Mutating a nanobody against PqqD

The target is coenzyme PQQ synthesis protein D (PqqD) from Pseudonocardiaceae.

Target sequence: MTLRPRTQVSMTRAEDGMVVLDERTGRYWQLNSTAAYVLERLTAGDTADQIAERIAASAGVDVADVRSDVDVFVGHLRSADLIAG

Starting nanobody, numbered sequentially along the chain: QVQLQESGGGLVQPGGSLRLSCAASGFSNIILRGRWYRQAPGEEREFVAFINRSGSTTNYADSVKGRFTISRDNGKNTLYLQMNSLKPEDTAVYFCVARFLFQGLSWGQGTQVTVSS

Folding the sequences together gives this model.
Amino acid sequence: MTLRPRTQVSMTRAEDGMVVLDERTGRYWQLNSTAAYVLERLTAGDTADQIAERIAASAGVDVADVRSDVDVFVGHLRSADLIAG
Amino acid sequence: QVQLQESGGGLVQPGGSLRLSCAASGFSNIILRGRWYRQAPGEEREFVAFINRSGSTTNYADSVKGRFTISRDNGKNTLYLQMNSLKPEDTAVYFCVARFLFQGLSWGQGTQVTVSS
């Protein structure tokens, strides 16, 4: 899975997460620290499985739950027209 | 930090209705599974209702079945509790509880529902 931000989208680190700006529409989205990490790793080419394994190990939770969360998040990003791939 | 904001509580007569709302702010704070709990004075918190992500699965405490309906609007990232045929025994602080994307459970601050004549 190779995802990339849409051309008009910029991403800026903030105190506890990330601000995603659609420069064409002027809309902003705030991502918490975990969501920001997931987006950055996905756009860097990490697989959803790799990301889920790291989060699950760090938080001591079921990897299958985190893996499902990644899929839901990607769906949300696509619905908001923030990513391509 | 994720915040859940409950609203819609108040004073109502027996037999009346109220609709509670629970909204989460923030794009990445997607409500995956939602619940309502309630706590009457001097009592422990009591499960009321559950809804899954799609809304296809709901569960209710026996004490509210047929009278309360949990629902959600995923476009607004909001949970609802429609409370009909209210009884004095339903008087309590009602709490929204949600499991968020990449996170565990979070509790709202609660909204008071009072059923009295």

All structures and binding effects here are computational predictions, with no experimental measurements behind them.

The first trial changes the binder's Phe102, in CDR3, to Val, and the modelled complex seems more loosely bound. Phe102 lies against the target's Thr34, Ala35, Val38, Asp69, Val70 and Phe73, and its backbone hydrogen bonds to Asp69. With Val, no reliable pose emerges. A short, branched side chain probably cannot fill this largely hydrophobic pocket between helices.

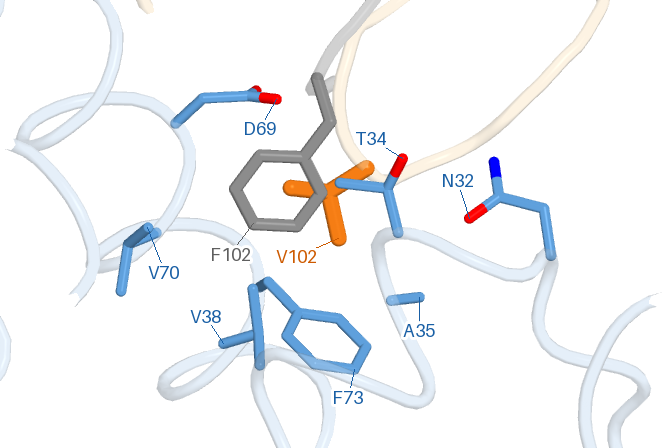
Phe102 to Val, with the old side chain in gray, the new one in orange and target residues, including Val38, Val70 and Phe73, in blue. Only one of the repeated predictions is pictured each time, with dashes for its possible hydrogen bonds; the description keeps to bonds found in a majority of the models.

Introduced into the binder's CDR3, Phe100 to Leu gives a predicted affinity that is greatly improved. Neither side chain makes a lasting contact with the target, so the contacts do not explain the gain. Leu may help the loop settle into its binding shape. This becomes the best design so far.

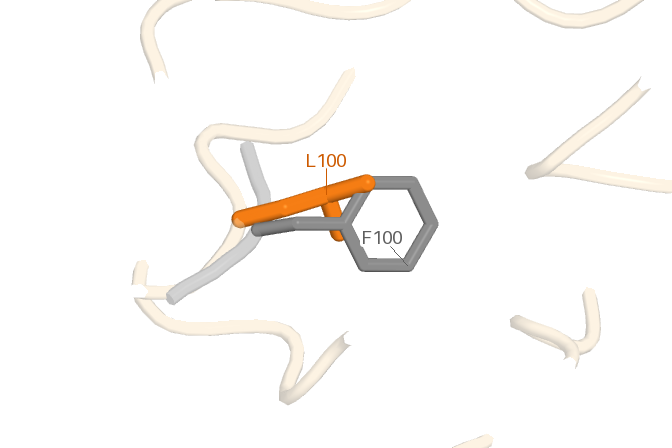
Phe100 to Leu, with no target residue near enough to draw.

Next come three binder mutations together: Phe27 to Gln and Ser28 to Asn in CDR1, and Leu101 to Asn in CDR3. The model suggests that they leave affinity far lower than before, with no dependable pose. Phe27 normally sits among the target's Trp29, Leu31, His76, Leu77, Ala80 and Leu82, Ser28 hydrogen bonds to the target's Asn32, and Leu101 covers its Asp69, Val72 and Phe73. Replacing two greasy side chains with polar amides is a plausible cause, though no single mutation can be blamed.

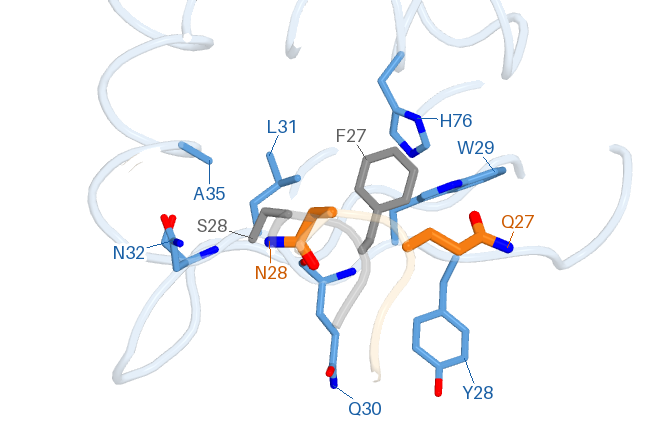
Phe27 to Gln and Ser28 to Asn, near the target's Trp29, Leu31, Asn32 and His76.

As a variant of the best design so far, Ser28 to Asp is predicted to be a weaker binder. Like Ser, Asp touches the target's Leu31 and hydrogen bonds to Asn32, including its backbone, and it also reaches Ala35. The contact pattern alone does not account for the loss. One possibility is the cost of stripping water from a charged group with no positive partner to repay it.

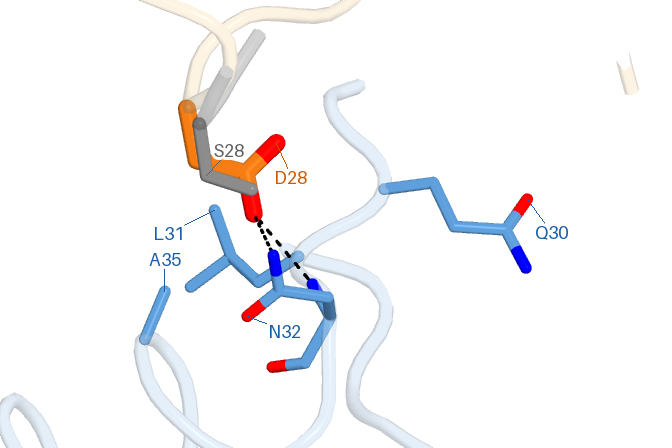
Ser28 to Asp, beside the target's Leu31, Asn32 and Ala35.

After Gly104 to Pro in CDR3, the binder is expected to gain affinity over the best design so far. Neither residue holds a steady contact with the target in this trial. Gly is very flexible, whereas the Pro ring restricts the backbone, so the loop may have less freedom to lose on binding. Pro104 is carried forward alongside Leu100.

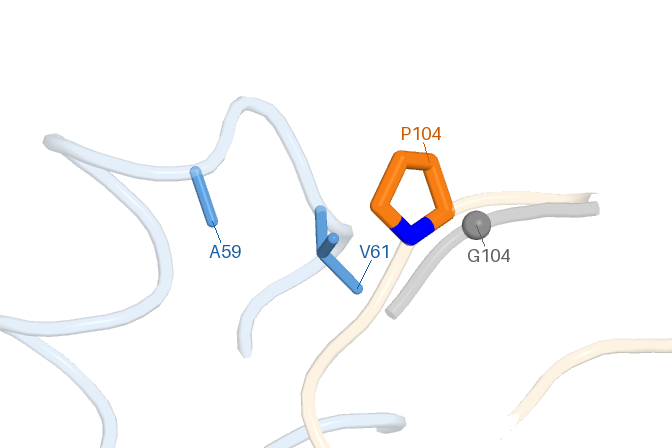
Gly104 to Pro, with the target's Ala59 and Val61.

Changing the binder's Ser28 to Arg brings a large predicted loss in affinity. The hydrogen bonds to the target's Asn32 disappear, and Arg only grazes its Asp16, Gln30, Leu31 and Asn32. Next door, the binder's Phe27 loses its backbone hydrogen bond to the target's His76 and its contact with Ala80. Together with the Asp result, this suggests a snug site that suits a small, uncharged side chain.

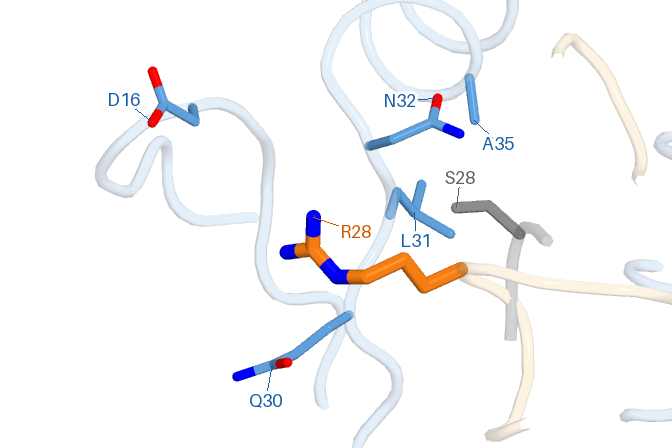
Ser28 to Arg, near the target's Asp16, Gln30, Leu31 and Asn32.

With the binder's Leu32 changed to Ile in CDR1, the modelled complex seems more tightly bound. Leu touches only the target's Val72, while Ile touches both Val72 and Asp69, and the binder's Arg99 now rests against the target's Asp65. The two side chains are isomers, so the benefit probably comes from shape, with Ile's branch nearer the backbone fitting the helix surface better. Ile32 joins the best design so far.

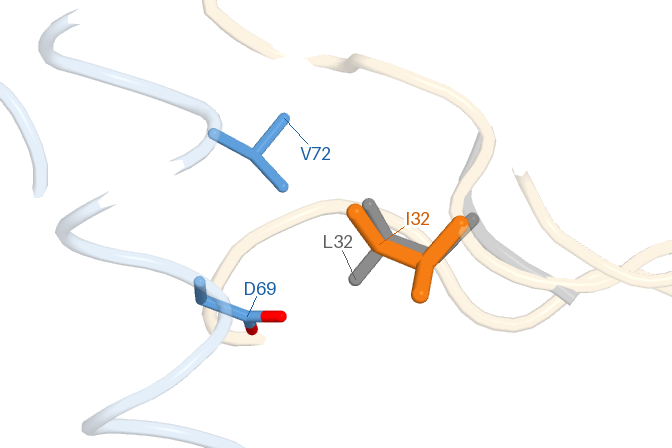
Leu32 to Ile, against the target's Asp69 and Val72.

Introduced together into the binder, Arg33 to Lys, Leu101 to Val and Phe102 to Met give a predicted affinity that is compromised. In CDR1, Lys33 does not keep Arg's salt bridge to the target's Asp65. Val101 still touches the target's Asp69 but misses Val72 and Phe73, while Met102 retains much of the pocket but loses Val66 and Val70. The binder's Ser28 and Arg99 also give up some contacts. Each swap looks conservative, yet the interface thins in several places, and their shares of the loss cannot be separated.

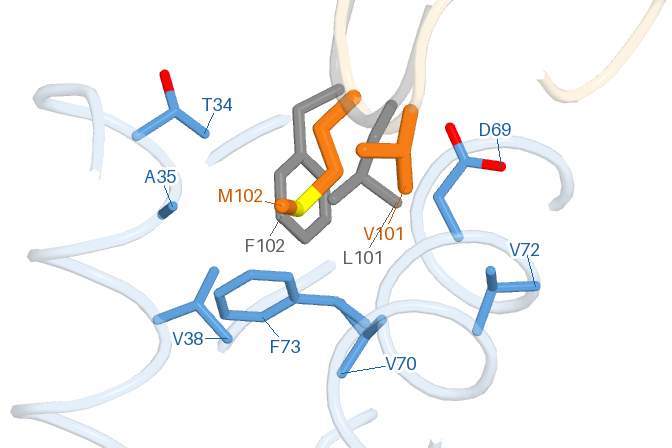
Phe102 to Met and Leu101 to Val, with the target's Val38, Asp69, Val70, Val72 and Phe73.

The model suggests that Arg53 to Tyr, in the binder's CDR2, leaves affinity about where it was. Arg only brushes the target's Val72, whereas Tyr lies against it and hydrogen bonds to His76. Meanwhile, the binder's Phe27 loses its backbone hydrogen bond to that same His76 and its contact with the target's Ala80. The gains and losses may simply cancel, and Arg53 stays.

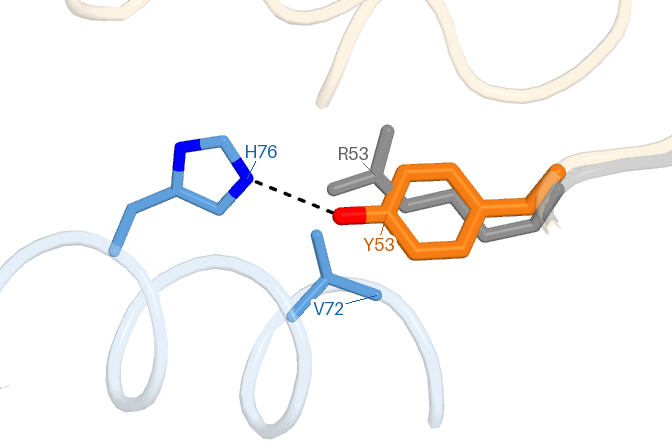
Arg53 to Tyr, beside the target's Val72 and His76.

The variant with Phe102 changed to Leu is predicted to bind much more weakly than the best design so far. Leu keeps the target's Thr34, Ala35, Val38 and Asp69, along with the backbone hydrogen bond, but no longer reaches Val66, Val70 or Phe73. The binder's Arg99 also slips off the target's Asp65. As with Val, hydrophobicity alone seems insufficient, and the pocket appears to need the reach and flat face of the ring.

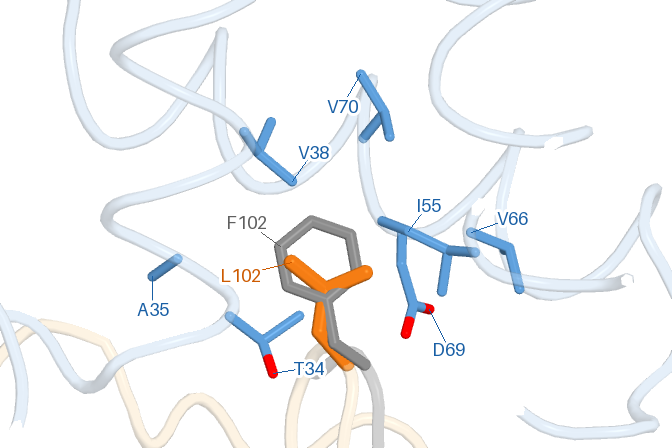
Phe102 to Leu, among the target's Thr34, Ala35, Val38, Val66, Asp69 and Val70.

After Ser56 to Gly in CDR2, the binder's expected affinity is roughly level with the best design so far. Neither residue engages the target consistently, so there is little to gain or lose at the interface. The mutation is not kept from this trial.

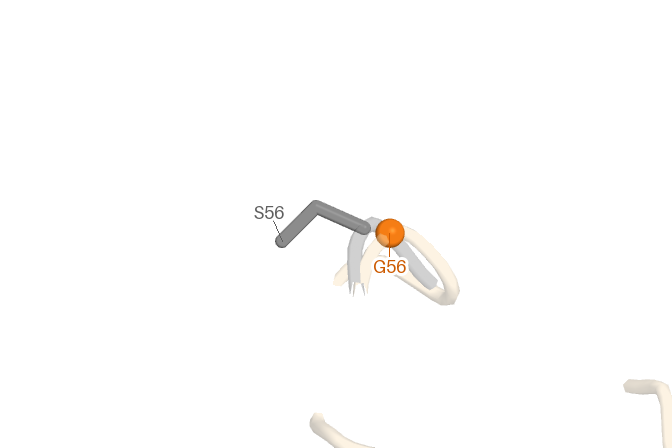
Ser56 to Gly, with no target residue close enough to show.

Combining Ile32 to Glu, Arg33 to Lys and Arg99 to Lys in the binder brings a large predicted loss in affinity, and the pose becomes uncertain. The original residues all face the same helix: Ile32 touches the target's Asp69 and Val72, Arg33 pairs with its Asp65, and Arg99 pairs with its Asp69. Glu would put a negative charge beside Asp69, and Lys offers fewer hydrogen bonds than Arg's broad guanidinium group. Either could hurt, and this trial cannot tell them apart.

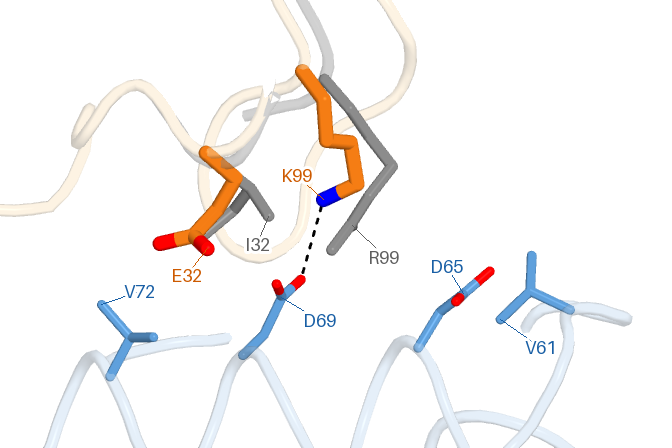
Arg99 to Lys and Ile32 to Glu, near the target's Asp65, Asp69 and Val72.

With the binder's Leu101 changed to Phe, the modelled complex seems far more loosely bound. Leu fits against the target's Asp69, Val72 and Phe73, but Phe yields no trustworthy pose. The ring is probably too bulky or rigid for this spot, even though Phe is favored one position along.

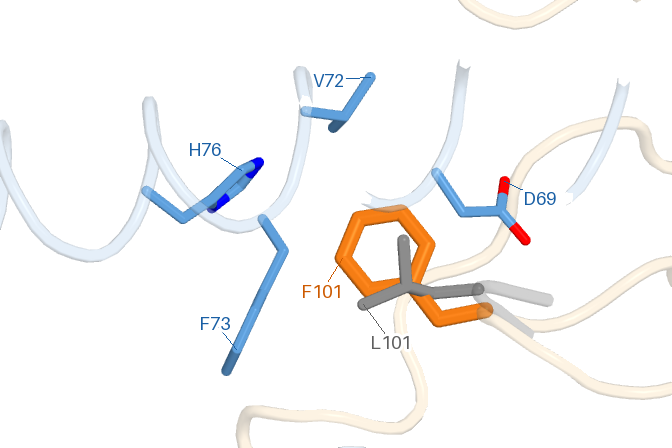
Leu101 to Phe, with the target's Asp69, Val72, Phe73 and His76.

Introduced into the binder, Arg33 to Trp gives a predicted affinity that is essentially conserved. The salt bridge to the target's Asp65 is gone, Trp finds no steady contact in its place, and the binder's Arg99 also stops touching Asp65. These interactions evidently count for little here, perhaps because water competes well for exposed charges. The best design so far keeps Arg33.

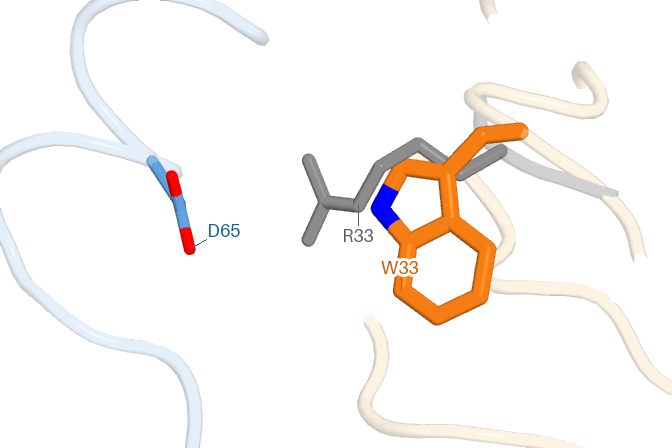
Arg33 to Trp, near the target's Asp65.

The model suggests that Phe27 to Trp, Ser28 to Thr and Ser56 to Gly, made together in the binder, leave affinity higher than before. Trp27 keeps all of Phe's contacts and adds a second hydrogen bond to the target's His76, something its indole NH makes possible. Thr28 preserves the hydrogen bonds to the target's Asn32 and, with an extra methyl group, also touches Ala35. Gly56 stays clear of the target and made little difference alone, so the gain probably comes from CDR1, though neither mutation there is isolated. All three are carried forward.

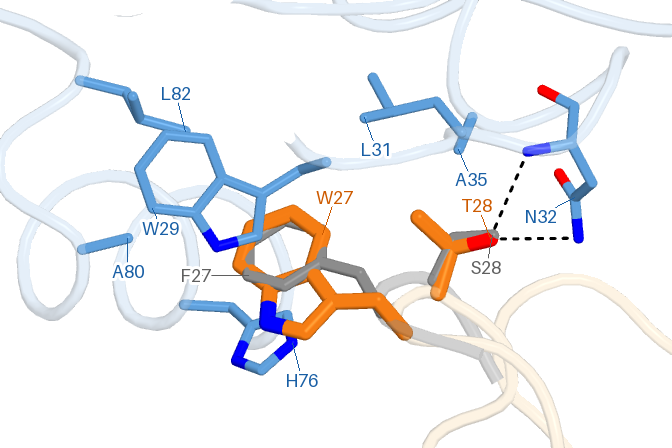
Phe27 to Trp and Ser28 to Thr, with the target's Trp29, Leu31, Asn32, Ala35, His76, Ala80 and Leu82.

As a variant of this design, the combination of Thr28 to Phe, Arg33 to Ser and Leu101 to Tyr is predicted to be a far weaker binder. No convincing pose is found, so the new contacts are unknown. Phe28 lacks the hydroxyl that Thr offers the target's Asn32, Ser33 cannot form a salt bridge with its Asp65, and Tyr101 puts a ring where Phe already fared badly. Since Arg33 proved replaceable, the two bulky newcomers are the likelier causes.

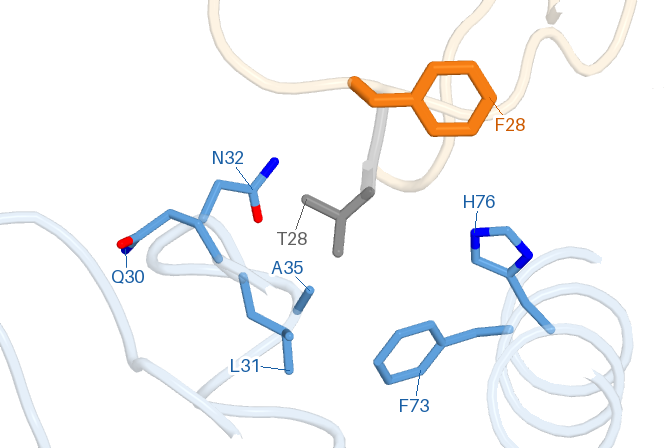
Thr28 to Phe, with the variant laid onto the earlier design's pose, near the target's Leu31, Asn32 and Ala35.

After Arg99 to Phe in CDR3, the binder is expected to lose a great deal of affinity relative to the best design so far. Arg touches the target's Asp65 and forms a salt bridge with Asp69, while Phe makes no lasting contact and the pose shifts. The binder's Arg33 and Arg53 now pair with the target's Asp69, and Arg53 hydrogen bonds to its Ser68, but Trp27 loses both hydrogen bonds to the target's His76 and its contact with Leu77. Arg99 seems to hold the nanobody in register, a job the replacement salt bridges do not do.

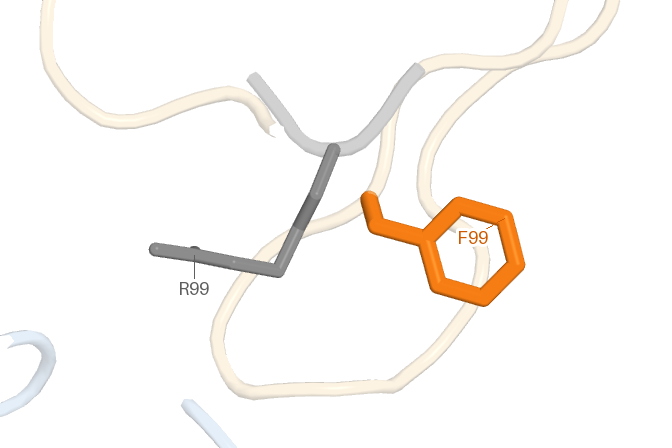
Arg99 to Phe, with the old binder laid onto the new pose and no target residue near enough to draw.

The best design overall carries Phe27 to Trp, Ser28 to Thr, Leu32 to Ile, Ser56 to Gly, Phe100 to Leu and Gly104 to Pro. It is predicted to bind far better than the starting nanobody, with a confidently modelled interface in which Pro104 now touches the target's Val61.

Final sequence: QVQLQESGGGLVQPGGSLRLSCAASGWTNIIIRGRWYRQAPGEEREFVAFINRSGGTTNYADSVKGRFTISRDNGKNTLYLQMNSLKPEDTAVYFCVARLLFQPLSWGQGTQVTVSS

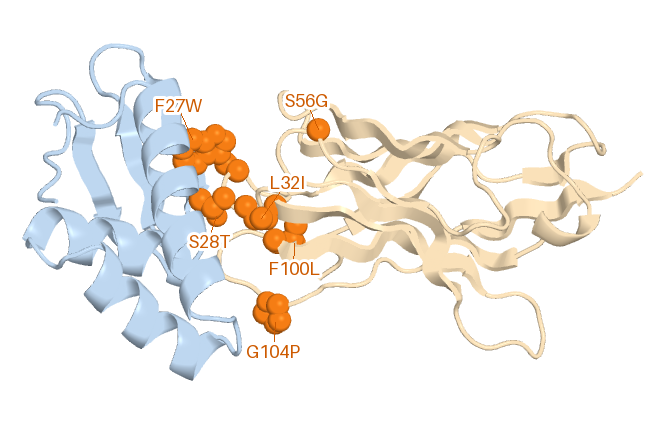
The whole final complex, with the target in pale blue, the binder in pale orange and the side chains that differ from the start as orange spheres.

Against PqqD, the predictions favor two aromatic anchors on the binder: Trp or Phe at 27, on the patch around the target's Trp29, Leu31, His76 and Leu77, and Phe at 102, in the pocket lined by its Val38, Val70 and Phe73. They favor medium aliphatic side chains along the helix bearing the target's Val72, namely Leu101 and Ile32, and a small hydroxyl residue, Thr or Ser, at 28 to hydrogen bond with the target's Asn32. The charge that appears to matter most is the binder's Arg99, paired with the target's Asp69. Leu100 and Pro104 also help, possibly by shaping CDR3, while binder positions 33, 53 and 56 tolerate the single changes tried. The predictions argue against smaller aliphatic residues at 102, a ring at 101, charge or bulk at 28, and giving up the salt bridge at 99.